Shaping a minibinder against a Desulfovibrio barstar family protein

An arginine stood on a loop at the rim of this site, beside strands rich in isoleucine and leucine. It belonged to our target, a barstar family protein from Desulfovibrio, or possibly one domain of that protein.

The target sequence: MKIENLFRFIRHPKKIPNISSILFCYIPKNIISADELFHSLNQQLNLQVFGGNWDALMDTLCDFEDVKEKYIIIMHETTSMNNNILFYYLSCLMAAALTWKKYSNKHIFLPIFSENDKEKIIKILYSDKLQRRFEIICNDLHLNE

The starting binder, 71 residues long: MSEDAKKLLKKIDSGEEVTYEEVESFIKEHGLKGFKKALKSLKGDNESILFFFISVLEVAYDNGYDLSEIN

The two are predicted to dock like this:
């Protein structure tokens, strides 16, 4: 399994009207700080417990305890977040995507980014630190084929 | 519903990825109302439903559909 297959890249990210079968979260271009990102995720995904740090975000996305929707999308416009924020955020999204590949009977989770960010995001995902974490999580979840 | 549309929905329910051209043909025949109806009928419990949704977004943009009509 390649780490980039946990993500999708779309040419024209759009905020979508309500679709009853899908929990949809939209992260607009003007989100710049980690605090703005956490706030937006909490409100749109109806998260009840969130400590305002990357470890808490990861735990929450890997749990989705109060989310009843089978399908969960986090869609992003071309991002204004810096590479440091993206590194920690992508680590959280990767962990969640791997978790729900293992437990797809409960949720199917897909983070979606703009094609404009694809090269930058792929570069971050293939950093030594993220690749090591990817391998560890895949091994812990028994997702190696 | 055409045989091509039935084949497409069956592919999605079985977990197969669909092509842009298949989705474009579906939307041309059935519109965004047809997509909304298809989402309610699909039972596959797999990522292909999300890939179908993504392809519909791209097809709709390329062909000038108003996505607010999905609601």
């Amino acid at each position: 399994m390649k780490i980039e297959n946990l993500f999708r890249f779309i040419r024209h990210p759009k905020k979508i009207p309500n679709i009853s079968s899908i929990l949809f979260c939209y992260i607009p271009k003007n989100i710049i700080s980690a605090d703005e990102l956490f706030h937006s995720l909490n409100q749109q995904l109806n998260l009840q417990v969130f400590g305002g740090n990357w470890d808490a975000l990861m735990d929450t996305l890997c749990d989705f305890e109060d989310v009843k929707e089978k399908y969960i999308i986090i869609m992003h416009e071309t991002t204004s977040m810096n590479n440091n924020i993206l590194f920690y955020y992508l680590s959280c999204l990767m962990a969640a995507a791997l978790t729900w590949k293992k437990y797809s009977n409960k949720h199917i989770f897909l983070p979606i980014f703009s094609e404009n960010d694809k090269e930058k995001i792929i570069k971050i995902l293939y950093s030594d630190k993220l690749q090591r974490r990817f391998e560890i999580i895949c091994n812990d979840l028994h997702l190696n084929e | 519903m055409s045989e091509d549309a039935k084949k497409l929905l069956k592919k999605i329910d079985s977990g197969e990825e669909v092509t842009y051209e298949e989705v474009e043909s579906f939307i041309k025949e059935h519109g965004l109302k047809g997509f909304k109806k298809a989402l309610k009928s699909l039972k596959g419990d797999n990522e292909s439903i999300l890939f179908f949704f993504i392809s519909v977004l791209e097809v709709a943009y390329d062909n000038g559909y108003d996505l607010s009509e999905i609601n």

All the structures and outcomes here were computed, and no affinity was measured.

The binder laid its fourth helix across those strands, with its Glu58 and Asp62 paired to that arginine, the target's Arg11. Throughout, mutated residues belong to the binder and the partners they touch belong to the target.

We began with Y20Q, S68M and I70Y. Tyr20 had grazed Arg11, Ser68 had grazed Pro17, and Ile70 had rested on Ile19. The predicted hold on the target was much looser. Met68 reached Lys15 and Ile16, but Tyr70 found no steady partner, and the binder's Ile54 lost Arg8 and Ile10. The new packing apparently could not replace the old.

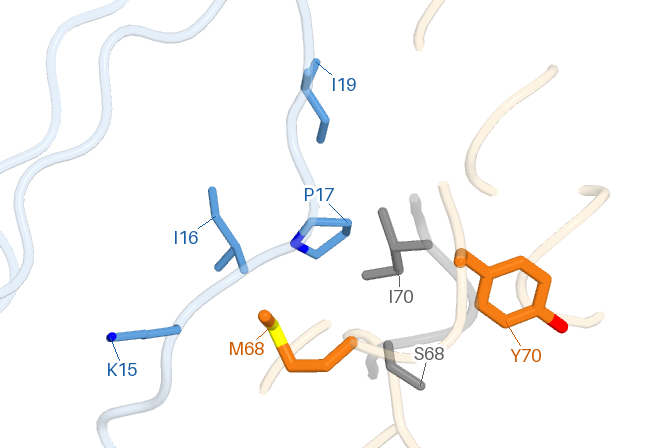
S68M and I70Y near the target's Ile16, Pro17 and Ile19, with old side chains gray, new ones orange and target residues blue. Each close-up shows one of several predicted models, with close polar atoms joined by dashes; some don't hold up in repeat predictions, and the text doesn't count them.

Next came I54V, E58D and Y61H in the fourth helix. Ile54 had packed on Arg8, Ile10 and Ile112, Glu58 had gripped the Arg11 loop, and Tyr61 had lain against His12 and Lys14. This mutant was predicted to bind more strongly, and it became the working design. The binder shifted, with Val54 keeping Ile112, Asp58 pairing with Lys14, and His61 only brushing that lysine. Smaller side chains may have let the helix settle, though no single mutation could be credited.

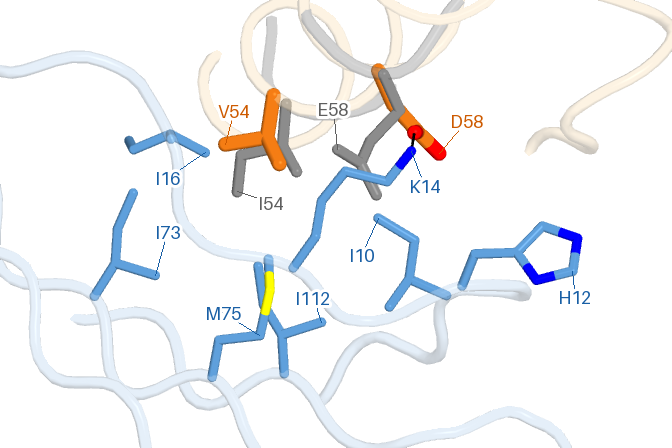
E58D and I54V near the target's Ile10, Lys14 and Ile112.

Then we had G44N, L50A and F51D. Gly44 had no steady partner, Leu50 had packed on Tyr71, Ile73 and Leu110, and Phe51 had covered Arg8, Ile10, Leu110 and Ile112. The modelled consequence was a large loss in binding. In a different pose, Asp51 met Ile10 and Arg11, while Asn44 and Ala50 held nothing. Putting a carboxylate where a ring had covered hydrophobic surface was a plausible cause.

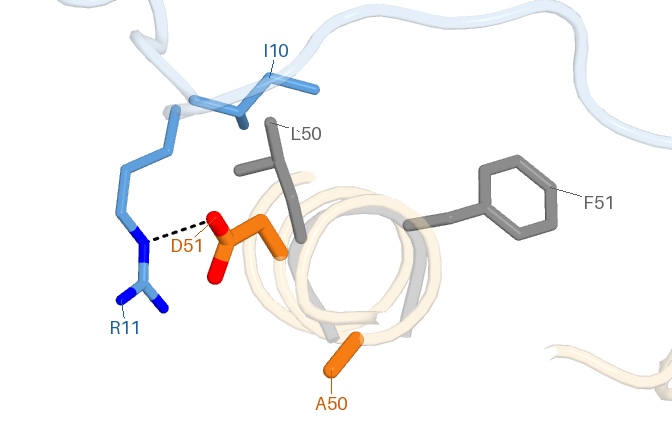
F51D and L50A, with the target's Ile10 and Arg11.

S48A, F53E and D62E replaced a serine hydrogen-bonded to Arg8, a ring on Ile19 and Ile22, and a partner for Lys14, respectively. Predicted affinity turned out far lower. Ala48 lost its contact, Glu62 moved to Arg11 and His12, and Glu53 hardly reached the isoleucines. Those nonpolar side chains could offer a charge little in exchange for its water, which likely contributed.

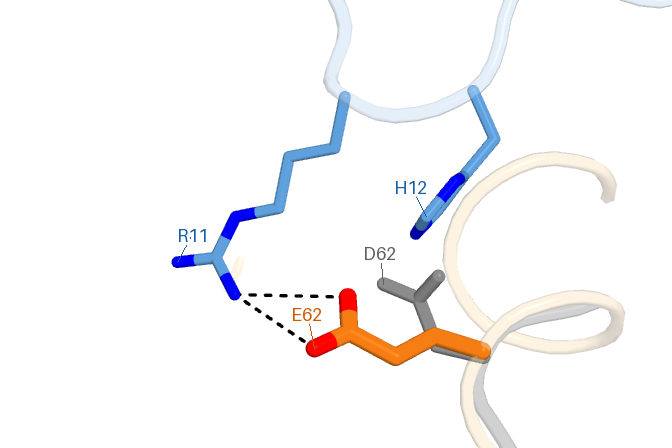
D62E beside the target's Arg11 and His12.

K43S and N71A changed loop residues that had no steady contact in the working design. The computed hold was looser. Ser43 stayed free and Ala71 just grazed Pro17, so the contacts did not explain the result.

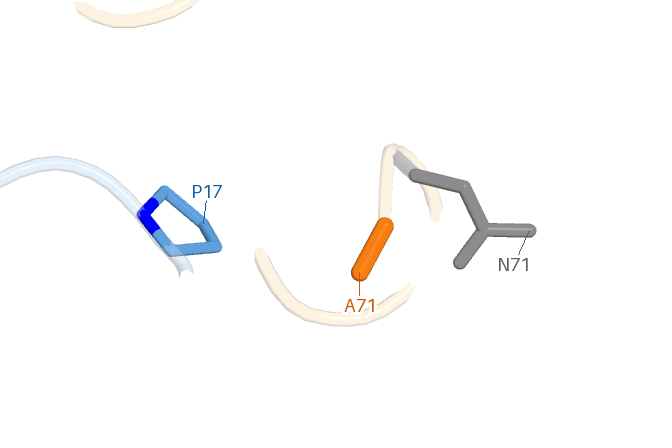
N71A near the target's Pro17.

With N46K, V54M and D58A, the old residues had touched Ile108, Ile112 and Lys14, respectively. This mutant was expected to bind far less strongly. It had no reliable pose from which to read new contacts. Crowding at 54, or a more positive binder facing a site rimmed with lysine and arginine, might have been responsible.

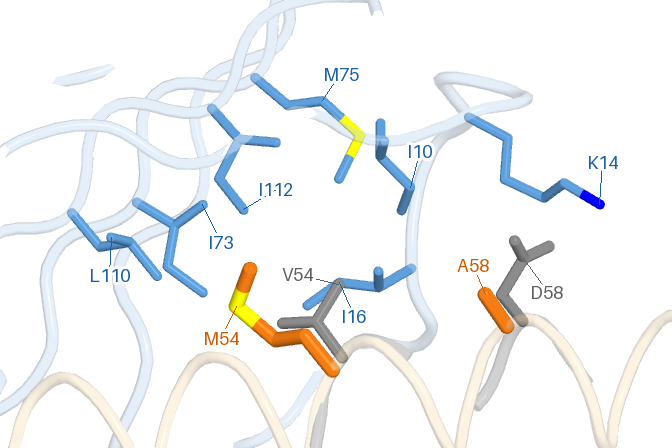
V54M and D58A on the earlier pose, near the target's Lys14, Met75 and Ile112.

E47Q, L50K and D58A followed. Glu47 had paired with Lys101 and packed on Ile108, Leu50 had sat on Tyr71, Ile73 and Leu110, and Asp58 had paired with Lys14. The prediction was a large loss. The binder docked differently, with Gln47 against Lys101 and Ser104, Ala58 barely in contact, and Lys50 close to the target's Lys70. Repulsion and the missing salt bridges could both have mattered.

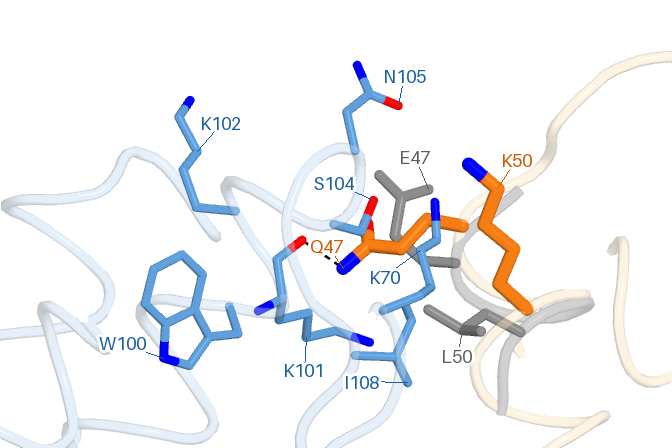
L50K and E47Q near the target's Lys70, Lys101 and Ile108.

F51I and F53L exchanged the rings that had covered Arg8, Ile10, Leu110 and Ile112, and Ile19 and Ile22, respectively. Predicted affinity was about unchanged, and the working design stayed. Ile51 kept only Arg8 and Leu53 made glancing contacts, but a shift brought the binder's Leu39 onto Ile19. Being hydrophobic seemed to matter more here than being aromatic.

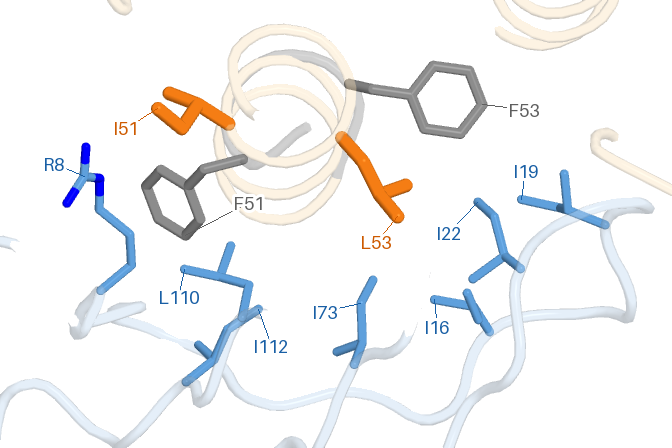
F51I and F53L among the target's Arg8, Ile22 and Leu110.

Then came D45E, L50M and D58E. Asp45 had paired with Arg8 and Lys101, Leu50 had its patch around Ile73, and Asp58 had Lys14. The modelled hold was looser. Glu45 turned to Lys70, Met50 added Ile108, and Glu58 returned to Arg11. The accompanying shift broke salt bridges from the binder's Glu17 and Glu21, perhaps outweighing those gains.

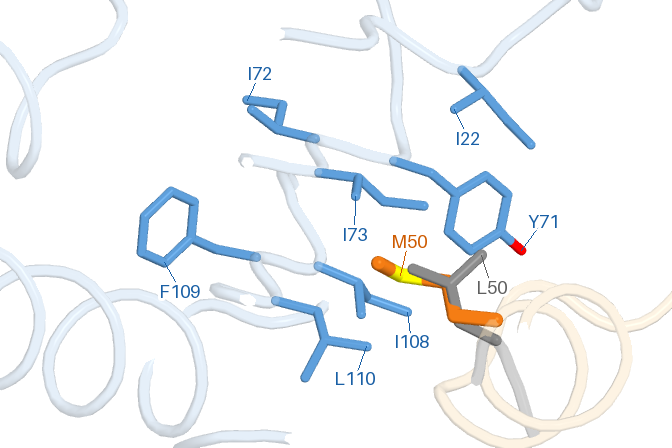
L50M against the target's Tyr71, Ile73, Ile108 and Leu110.

L50A on its own trimmed the leucine that had packed on Tyr71, Ile73 and Leu110. The mutant was predicted to bind more strongly, and it became the working design. Ala50 retained Tyr71 and Leu110, while the binder's Glu47, Phe53 and Val54 found Leu110, Tyr71 and Ile16, respectively. A small side chain may have let its neighbours fit better. This also pointed to F51D or G44N as the trouble in the earlier mutant containing L50A.

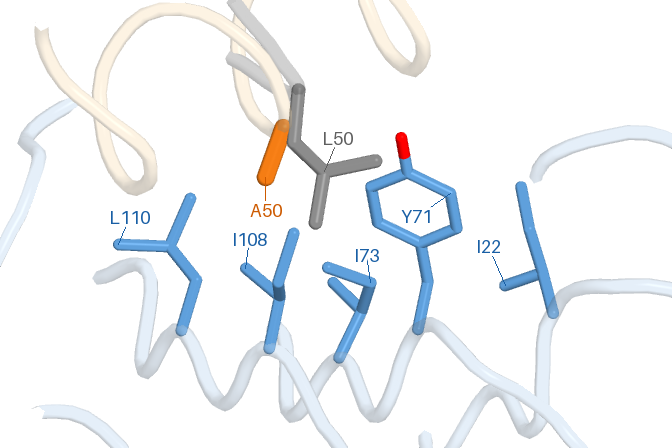
L50A facing the target's Tyr71, Ile73 and Leu110.

V18P and K40E altered residues with no steady target contact. The computed consequence was a gain in binding, and both were carried forward. Pro18 stayed clear and Glu40 merely brushed Ile19, but the pose shifted, bringing the binder's Leu39 onto Ile19 and its Lys43 backbone to Lys70. A stiffer loop or a more negative surface might have helped, though direct contacts gave no explanation.

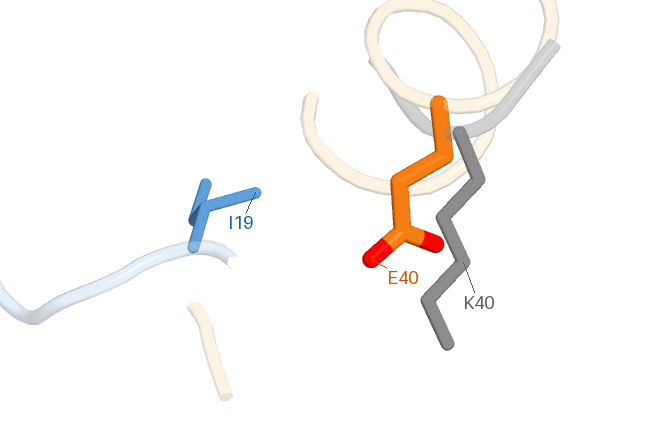
K40E near the target's Ile19.

E47D shortened a glutamate that by now paired with Arg8 and Lys101 and packed on Ile108. Predicted affinity came out far lower. Asp47 kept Lys101, but traded the Arg8 salt bridge for a backbone hydrogen bond and left Ile108 as the binder shifted. Since the charge was the same, reach was the likely issue.

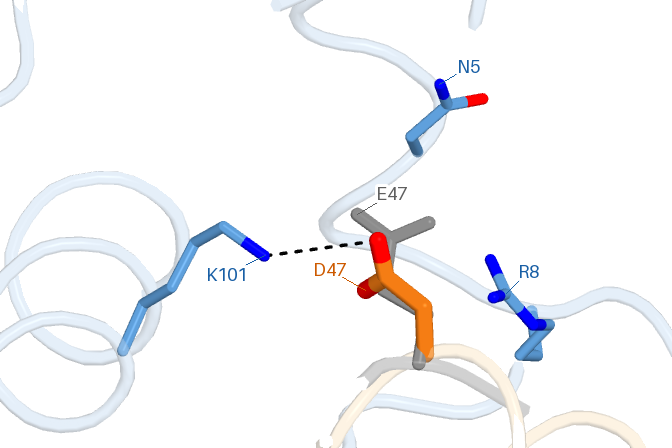
E47D with the target's Arg8 and Lys101.

K36R and L42M changed residues that had only grazed Ile19 and Tyr71, respectively. The predicted hold was much looser. Neither replacement made steady contact, the binder's Leu39 left Ile19, and backbone hydrogen bonds to Lys70 and Tyr71 were lost. These peripheral residues may have helped position their neighbours.

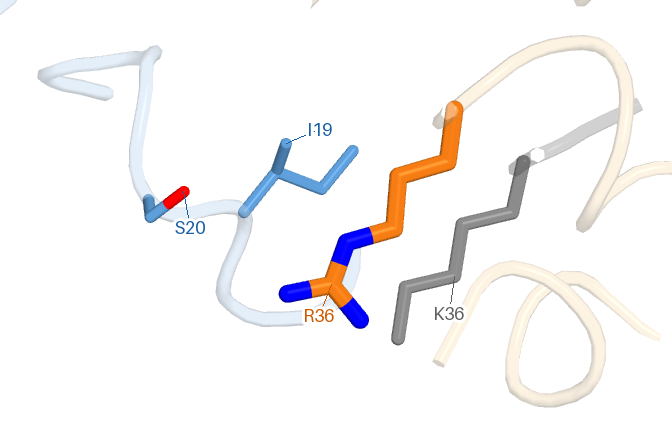
K36R near the target's Ile19 and Ser20.

K43S alone replaced a lysine whose backbone bonded to Lys70. The mutant was expected to bind about as strongly, and it was not kept. Serine made the same bond, which needs no particular side chain, although the binder's Gly44 lost its own bond to Lys70.

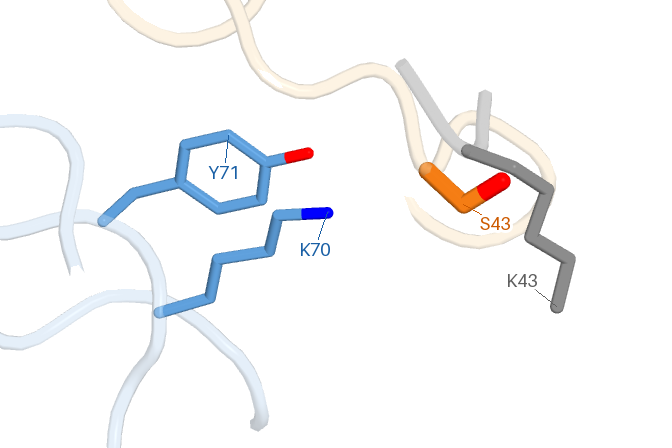
K43S beside the target's Lys70 and Tyr71.

K36R and E47D were then combined, changing the lysine near Ile19 and the glutamate on Arg8, Lys101 and Ile108. The modelled result was a large loss. Arg36 packed on Ile19, and Asp47 paired with both Arg8 and Lys101, yet Ile108 was lost and the pose shifted. Salt bridges alone apparently could not make up for the shorter side chain.

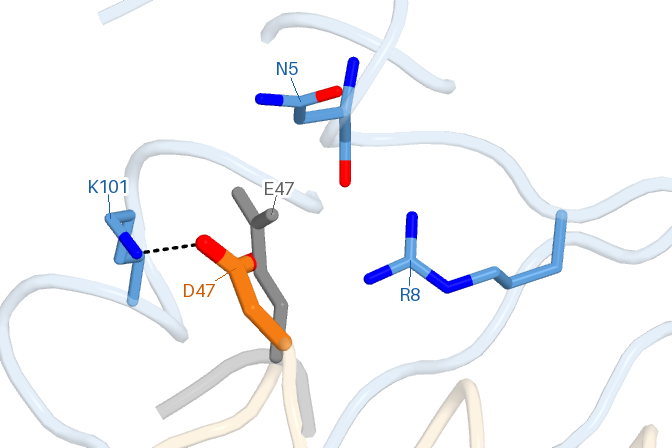
E47D near the target's Asn5, Arg8 and Lys101.

We also had S14A, E47D and L67V. Ser14 had no steady partner, Glu47 had held Arg8, Lys101 and Ile108, and Leu67 had grazed Pro17. Predicted affinity was far lower. Ala14 stayed free, Val67 packed on Lys14 while the binder's Leu57 lost it, and Asp47 kept only Lys101. E47D was the likeliest cause, given its effect alone.

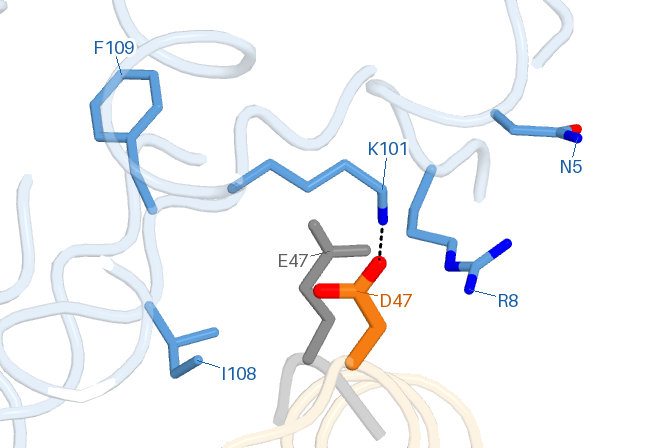
E47D with the target's Arg8, Lys101 and Ile108.

The best design overall carried V18P, K40E, L50A, I54V, E58D and Y61H. It had a confidently modelled interface and was predicted to bind far better than the start.

Its sequence: MSEDAKKLLKKIDSGEEPTYEEVESFIKEHGLKGFKKALESLKGDNESIAFFFVSVLDVAHDNGYDLSEIN

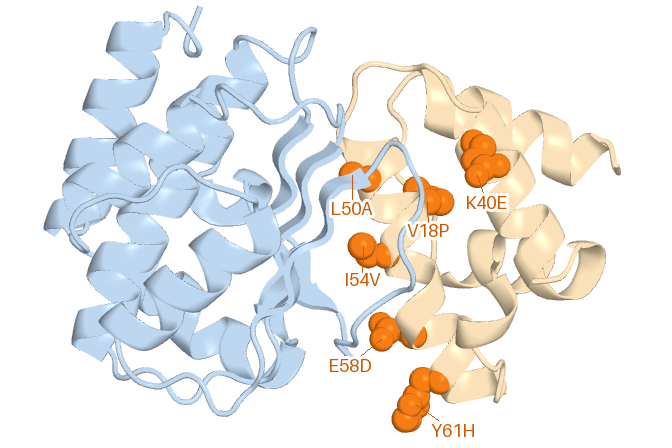
The final complex, with the target pale blue, the binder pale orange and side chains that differ from the start as orange spheres.

So what did this target want? The predictions favored a hydrophobic helix face, with a small alanine at binder position 50 against the target's Ile73 and Leu110, and larger nonpolar residues at 51, 53 and 57. Valine at 54, aspartate at 58 and histidine at 61 were favored as a group. Acids lined the rim, with the binder's Asp58 and Asp62 ending up at the target's Arg11, and a full-length glutamate at 47 spanning Arg8, Lys101 and Ile108. The binder's backbone at 43 and 44 bonded to the target's Lys70 and Tyr71, with Leu39 packed nearby.

The predictions argued against shortening Glu47. Less directly, because those mutations came in groups, they argued against charges at 50, 51 or 53, removing the acid at 58, and disturbing positions 36 and 42.